Antibody design against a DUF433 domain protein

The surface this antibody covers is mostly helical, with a short loop between helices and a mixture of hydrophobic and charged side chains. It belongs to our target, a DUF433 domain-containing protein from Gammaproteobacteria.

Target sequence: MVEIQNEIRGGVPVLKGTRIPVAKILAELTEDMTLTDIAKDYNINVQQVRMFIEGLAILLDRSFQS

Starting antibody Fv: VH: EVQLVESGGGLVQPGGSLRLSCAASGFNFGLSLIHWVRQAPGKGLEWVAEFFIIADKRYYADSVKGRFTISADTSKNTAYLQMNSLRAEDTAVYYCARARRTVDGDRLIPTIAYWGQGTLVTVSS VL: DIQMTQSPSSLSASVGDRVTITCRASQSIGSSVAWYQQKPGKAPKLLIYSASRLQSGVPSRFSGSRSGTDFTLTISSLQPEDFATYYCQQRRRGISTFGQGTKVEIK

Backbone model:
């Protein structure tokens, strides 16, 4: 569900199959929008948003292993 | 492993300026929320500033607005706190800190989970 | 701004006691509350995040709860290493606020 491609939207990470920058979604959640608000704004399923954000949050919390 | 190392603390006169640095490693710096938190001697914790680097959004406590500026250089994985017009009440240990994000119900919640060792700033005549 | 009123400011307790520390938010903030432990000369350590979730590596005697705007940290059976100062912290829309702190001392 999550895709990071540098060639889309000027080399920024985007949600797979869209042109929506990951940073924009993170910023909107930081501004007190809910997962449901995001789903409504982008006209996508709230469960898809949840899976995306839960996966992203895990990735962002990873420490380097090496 | 996540590491945050502060530097740049020292003795400065009232009205002076000082720049603190926070060298970061072990995580995606550009997508991070970086905080500065201070603690005056014998006192509690006081949040100072937050920077969501890739969104270019900065937030400040009222006590430091207009005097302090948080910034970052992503090519160096380093955050900064520029402190101007320093006052005696700015004397504190300054911590650099990084938030971790978790999903809770319908929200994404950032929580400070990683702290540096702190650097002491003393503002005195 | 959101105020976090933490109580008590200090308490004395014995090993084995149940300790309860409370923070009250001045307005509704959801579950965006964390609890920290700090020992003298050390950086704070995260204990509880999202009001009630235990941080990895933190002993299960620590727990957090929420009732409306009231948030509670409980230590079910106080241990010698738990004598420290505890802080709650909230964050909303980029602005964070710490409670005033609670010093837990040996009786």
């Amino acid at each position: 569900m999550v895709e990071i491609q540098n060639e889309i939207r000027g080399g920024v990470p985007v949600l797979k199959g869209t042109r929506i920058p990951v940073a924009k979604i993170l910023a909107e959640l930081t501004e007190d929008m809910t997962l449901t608000d995001i789903a409504k704004d982008y006209n996508i399923n709230v469960q898809q948003v949840r899976m995306f954000i839960e996966g992203l949050a895990i990735l962002l919390d990873r420490s380097f292993q090496s | 492993e996540v590491q945050l190392v502060e530097s740049g603390g020292g003795l400065v006169q009232p009205g002076g300026s000082l720049r603190l640095s926070c060298a970061a490693s072990g995580f995606n710096f550009g997508l991070s929320l970086i905080h500065w938190v201070r603690q005056a001697p014998g006192k509690g914790l006081e949040w100072v500033a937050e920077f969501f680097i890739i969104a270019d959004k900065r937030y400040y406590a009222d006590s430091v607005k207009g005097r302090f500026t948080i910034s970052a250089d992503t090519s160096k994985n380093t955050a900064y706190l520029q402190m101007n017009s320093l006052r005696a009440e700015d004397t504190a240990v300054y911590y650099c800190a990084r938030a971790r994000r978790t999903v809770d119900g319908d929200r994404l919640i950032p929580t400070i989970a990683y702290w540096g060792q702190g650097t002491l700033v003393t503002v005195s005549s | 701004d959101i105020q976090m009123t933490q109580s008590p400011s200090s308490l004395s307790a014995s090993v084995g006691d149940r300790v309860t520390i409370t923070c009250r938010a001045s307005q509704s903030i959801g579950s965006s509350v964390a609890w920290y432990q700090q020992k003298p000369g050390k950086a704070p350590k995260l204990l509880i995040y999202s009001a009630s979730r235990l941080q990895s590596g933190v002993p299960s005697r620590f727990s957090g709860s929420r009732s409306g705007t009231d948030f509670t940290l409980t230590i079910s059976s106080l241990q010698p290493e738990d004598f420290a100062t505890y802080y709650c912290q909230q964050r909303r829309r980029g602005i964070s606020t710490f409670g005033q702190g609670t010093k837990v001392e040996i009786k």

Antibody residues carry the label VH or VL and are numbered sequentially along each chain, not by an antibody convention. Every judgment about binding here rests on modelled complexes, so structures and outcomes alike are computed rather than measured. Each trial alters the running best, initially the starting Fv.

1. What happens if we combine VH L31I, F52R and R100K? VH L31 in CDR-H1 rests against target L60, VH F52 in CDR-H2 covers target L26 and A27, and VH R100 in CDR-H3 forms a salt bridge with target D61. Prediction: This is a far poorer predicted binder, and no reliable pose emerges. Placing a charge against a hydrophobic patch is a plausible cause, but the changes are not separated.

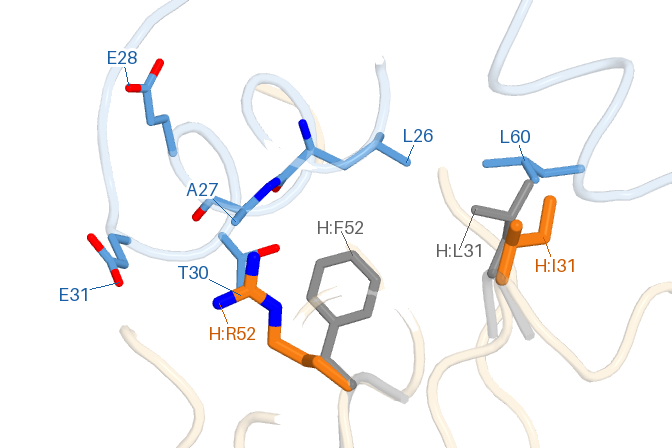
VH F52R and L31I, overlaid on the earlier pose near target L26, A27 and L60, with old side chains gray, new ones orange and target residues blue. Dashes in these pictures mark polar contacts in a single prediction; the description keeps to bonds found in a majority of the models.

2. How about VH L108I together with VL R91F? VH L108 in CDR-H3 nestles against target L29 and I53, while VL R91 in CDR-L3 only grazes target T30. Prediction: The pair is predicted to weaken binding and leaves the docking uncertain. Isoleucine branches closer to the backbone than leucine and may fit less well, though the VL change could equally be responsible.

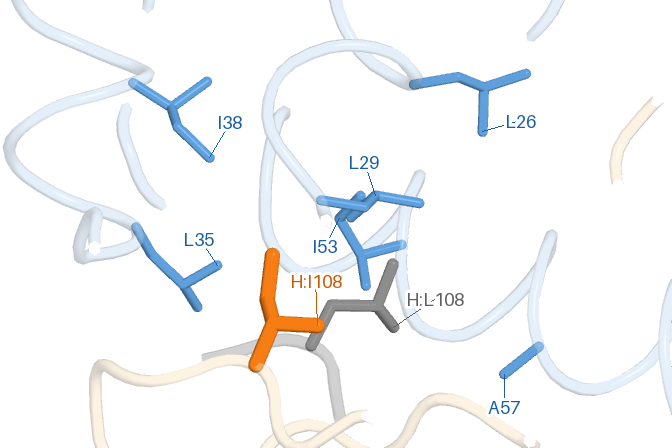
VH L108I with target L26, L29, L35 and I53.

3. What does VH L108F do alone, putting an aromatic ring where leucine meets target L29 and I53? Prediction: It is predicted to weaken binding greatly. There is no dependable complex to inspect, but the result suggests that side-chain size and shape matter here as well as hydrophobicity.

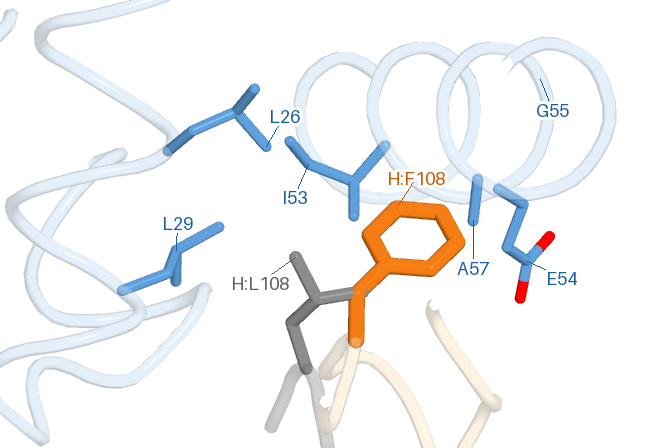
VH L108F, overlaid on the earlier pose beside target L29, I53 and A57.

4. What follows from VH D106S in CDR-H3? The aspartate lies against target T34 and L35, hydrogen-bonds to target T34 and T36, and engages the backbone of target L35 and T36. Prediction: The serine variant is a poorer predicted binder whose placement is unresolved. Carboxylates suit the exposed backbone amides at the start of a helix, and serine probably lacks the reach and charge to substitute.

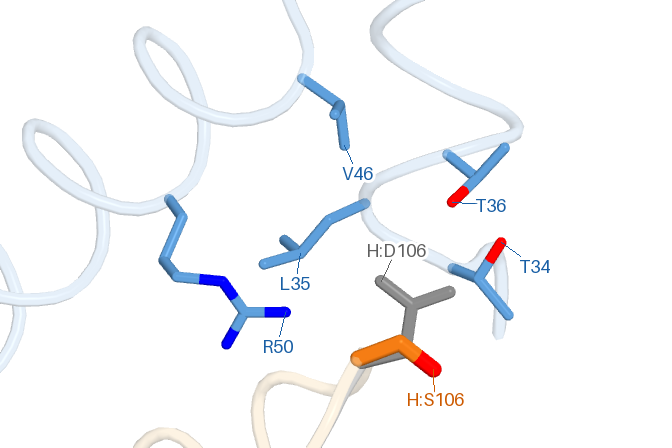
VH D106S with target T34, L35, T36 and R50.

5. What should we expect from VH R101M, at a CDR-H3 arginine that leans on target L60? Prediction: The change is predicted to strengthen binding and enters the running best. Methionine contacts both target A57 and L60, so an uncharged, flexible chain seems to suit this nonpolar patch. Elsewhere, CDR-H2 trades some contacts, with VH A55 now meeting target L26 and A27, and VH D106 loses its hydrogen bond to target T34.

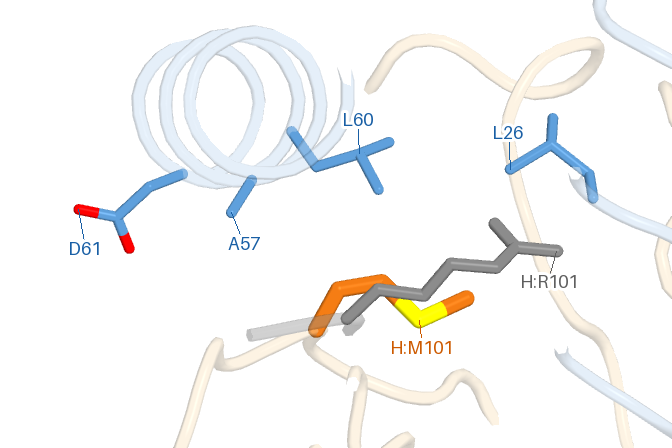
VH R101M with target A57, L60 and D61.

6. How do VH N28L, VH A99W and VL G94L fare together? VH N28 in CDR-H1 skims target L60, VL G94 in CDR-L3 skims target T30, and VH A99 in CDR-H3 has no consistent target partner. Prediction: They make a poorer predicted binder with no trustworthy pose. The added hydrophobic bulk may disturb the loops, though we cannot say which change matters.

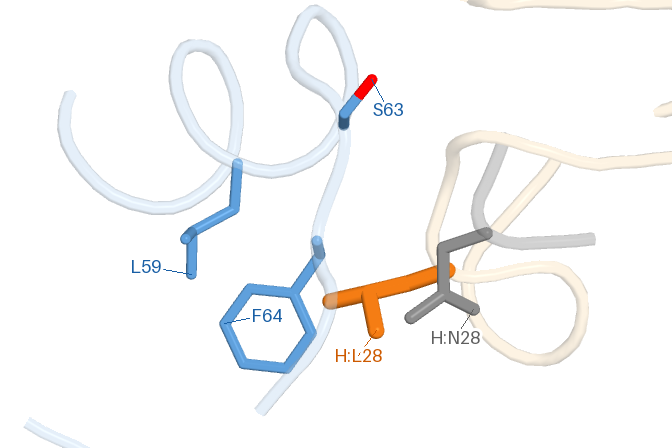
VH N28L with target L59, S63 and F64.

7. What if we make VH L31A, Y59M and R107Q? VH L31 lightly touches target L56, L59 and L60, and VH Y59 in CDR-H2 hydrogen-bonds to target E31. VH R107 in CDR-H3 rests on target T34 and holds target D32 by a salt bridge and a hydrogen bond to its backbone. Prediction: The set is predicted to weaken binding. VH M59 has no stable contact, while VH Q107 and A31 only brush the target. Lost polar interactions are a likely cost, even though VH D106 regains its bond to target T34.

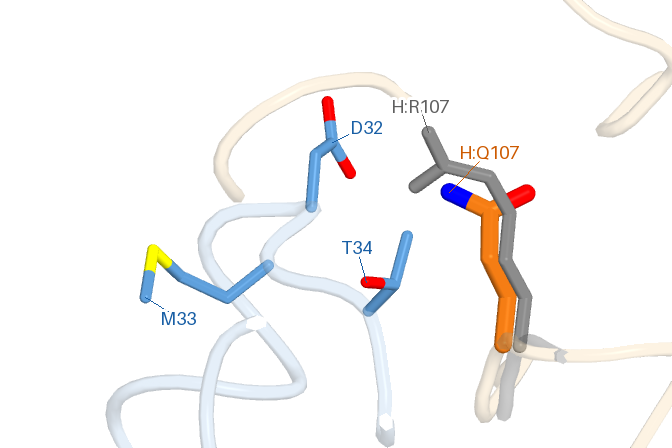
VH R107Q with target D32, M33 and T34.

8. What comes of VH R98P at the base of CDR-H3? In the running best, this arginine makes only glancing contact with target L60. Prediction: Proline gives a better predicted binder and is carried forward. Its ring sits against target F64, which suggests that a compact nonpolar contact is worth more here than a long, little-used charged side chain.

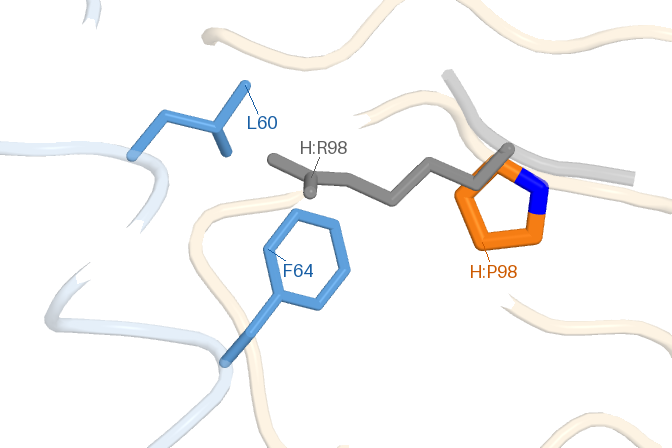
VH R98P with target L60 and F64.

9. How does the design respond to VL R93K, where a CDR-L3 arginine lies against target D32? Prediction: Predicted binding is about the same, and the running best keeps its arginine. Lysine makes the same contact, so either long, positive side chain appears acceptable beside this acid.

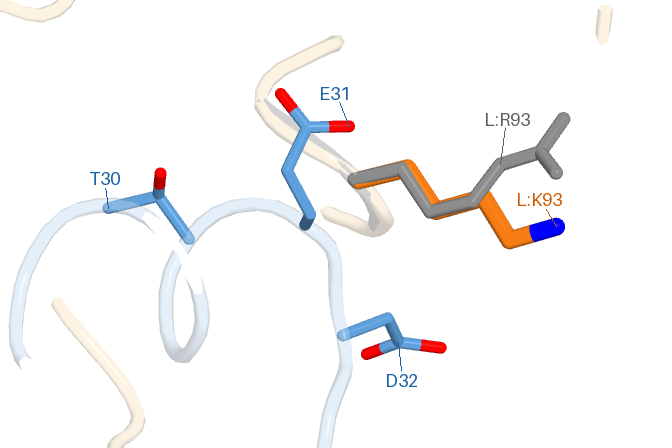
VL R93K with target T30, E31 and D32.

10. What about VH F52L, replacing the ring that now covers target L26 and T30? Prediction: The change leaves predicted binding essentially level and is not kept. Leucine meets target L26 and A27, VH I54 and A55 switch their contacts to target A23, and VH P110 picks up target T30. Neighbouring residues apparently compensate for the smaller hydrophobic side chain.

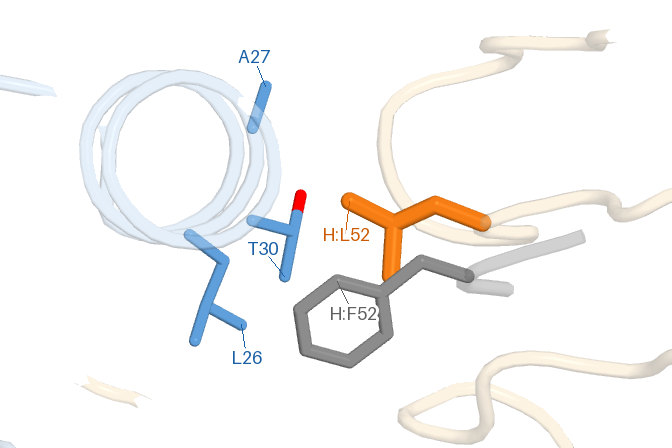
VH F52L with target L26, A27 and T30.

11. What does adding a hydroxyl through VH F27Y do? This CDR-H1 phenylalanine lies against target S63 and F64. Prediction: It is predicted to weaken binding sharply. Tyrosine retains target F64 but loses target S63, as does the backbone hydrogen bond from VH N28. VH L31 also shifts from target L56 to L60, and VH A55 leaves target L26. The hydroxyl may force CDR-H1 to sit differently.

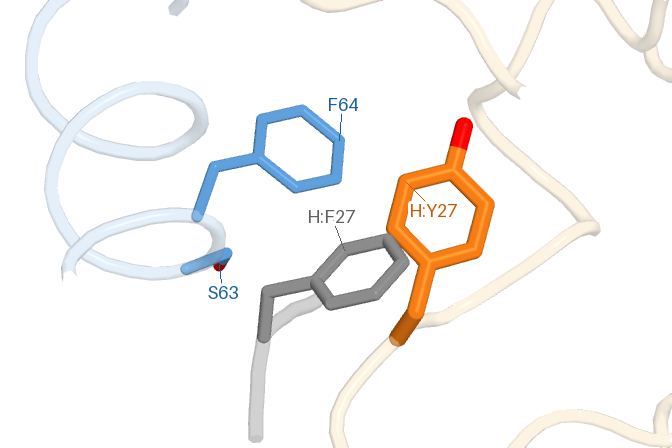
VH F27Y with target S63 and F64.

12. Where do VH F52Y, R100F and L108F take us? VH F52 contacts target L26 and T30, VH R100 pairs with target D61, and VH L108 meets target L29 and I53. Prediction: The result is a poorer predicted binder. VH Y52 and F108 keep those partners, VH F100 exchanges the salt bridge for contact with target F64, and VH V103 gains target L35. These contacts do not clearly explain the decline, although trial 3 makes VH L108F a suspect.

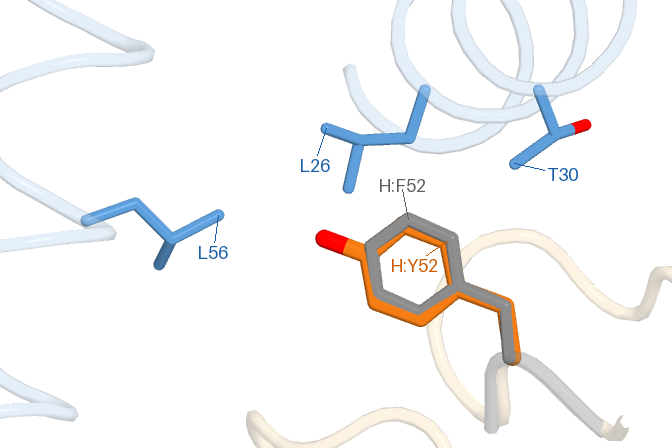
VH F52Y with target L26, T30 and L56.

13. What happens with VH R100I, VL I29V and VL R93K? VH R100 forms its salt bridge with target D61, VL I29 in CDR-L1 has no regular target contact, and VL R93 touches target D32. Prediction: The combination is predicted to strengthen binding, and all three changes join the running best. VH I100 settles against target F64, VL V29 stays out of contact, and VL K93 keeps target D32. VH K57 also gains packing with target E31. Since VL R93K alone is neutral, the new hydrophobic contact is a plausible explanation, but it is not tested separately.

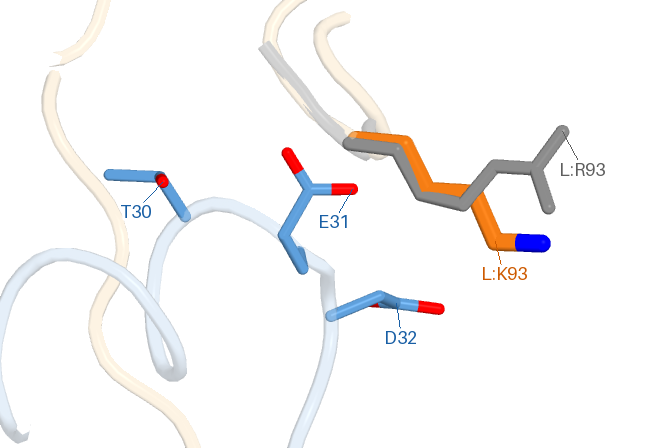
VL R93K beside target T30, E31 and D32.

14. How do VH K57N and G105D play out? VH K57 in CDR-H2 lies along target A27 and E31, forming a salt bridge with the latter, while the backbone of VH G105 in CDR-H3 hydrogen-bonds to target R50. Prediction: This better predicted binder becomes the running best. VH N57 keeps target A27 and hydrogen-bonds to target T30, while VH D105 has no lasting contact. VH V103 gains target L35, and VH M101 loses target L56. The new hydrogen bond may help, as may negative charge near target R50, but neither change can take sole credit.

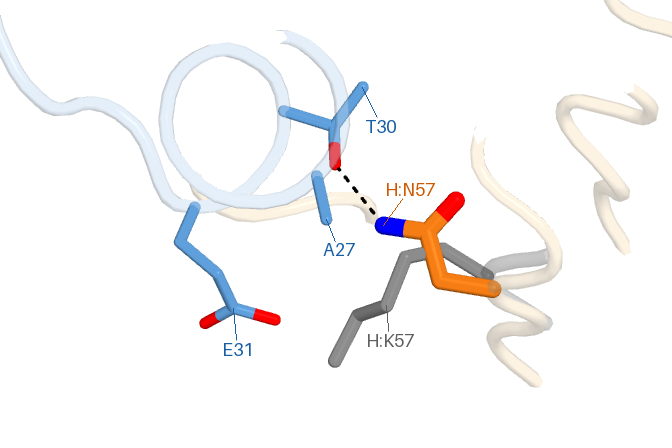
VH K57N with target A27, T30 and E31.

15. What is the effect of VH A99I with D106Y? VH A99 now just reaches target L60 and F64. VH D106 sits against target T34 and L35, hydrogen-bonds to target L35 and T36, and forms a salt bridge with target R50. Prediction: The pair is predicted to weaken binding severely, with no convincing docked arrangement. Losing the carboxylate is a likely cause, consistent with trial 4, though VH A99I may contribute.

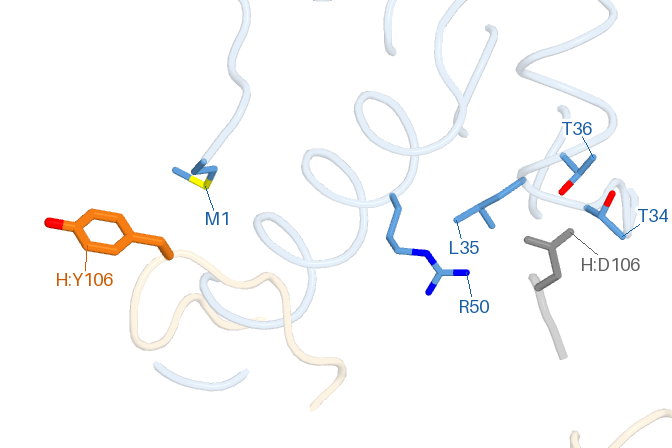
VH D106Y, overlaid on the earlier pose near target T34, L35, T36 and R50.

16. What do we get from VH Y59H, V103Y and D106L? VH Y59 hydrogen-bonds to target T30 and E31, VH V103 in CDR-H3 contacts target L35, I53 and E54, and VH D106 holds the network just described. Prediction: We get a much poorer predicted binder that cannot be placed reliably. Leucine cannot reproduce the aspartate's polar side-chain interactions, which may explain the loss, but the other changes could share the blame.

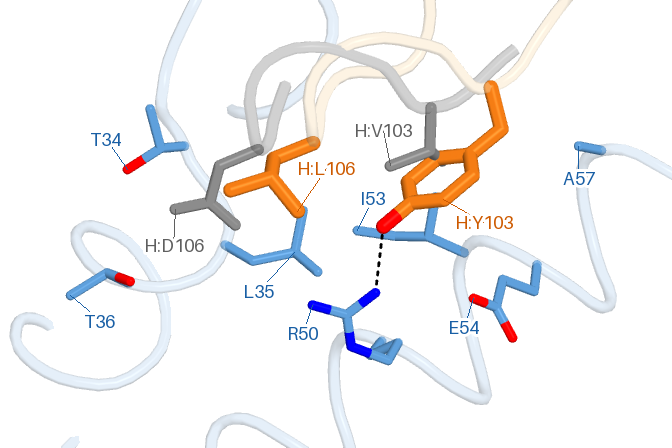
VH D106L and V103Y with target T34, L35, T36, R50, I53 and E54.

The overall best is the design from trial 14, a far better predicted binder than the start, with a confidently modelled interface. It carries VH K57N, R98P, R100I, R101M and G105D, plus VL I29V and R93K.

Final sequence: VH: EVQLVESGGGLVQPGGSLRLSCAASGFNFGLSLIHWVRQAPGKGLEWVAEFFIIADNRYYADSVKGRFTISADTSKNTAYLQMNSLRAEDTAVYYCAPAIMTVDDDRLIPTIAYWGQGTLVTVSS VL: DIQMTQSPSSLSASVGDRVTITCRASQSVGSSVAWYQQKPGKAPKLLIYSASRLQSGVPSRFSGSRSGTDFTLTISSLQPEDFATYYCQQRRKGISTFGQGTKVEIK

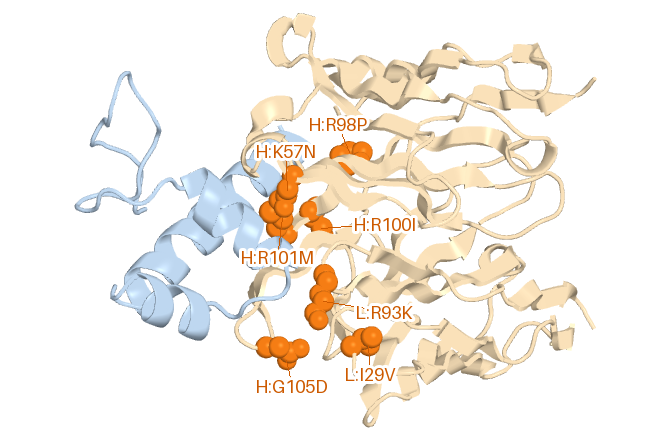
The whole final complex, with the target pale blue, the antibody pale orange and side chains that differ from the start as orange spheres.

So what does this target want from a binder? Along target A57, L60 and F64, the predictions favor nonpolar side chains over the starting arginines. VH P98 and M101 each have support from a single change, and VH I100 from a combination. Nearby, they strongly favor phenylalanine over tyrosine at VH 27.

Around the target's loop, the predictions favor matched polar groups, most clearly aspartate at VH 106, facing target T34 through T36 and R50. Combined changes also support VH R107 against target D32, and hydrogen bonds from VH N57 and Y59 to the patch at target T30 and E31. Leucine is preferred at VH 108, against target L29. There is more freedom at VH 52, which accepts phenylalanine or leucine, and at VL 93, which accepts arginine or lysine.

The predictions argue against replacing VH D106, enlarging VH L108, adding a hydroxyl to VH F27, or loading several lightly engaged loop positions with hydrophobic bulk at once.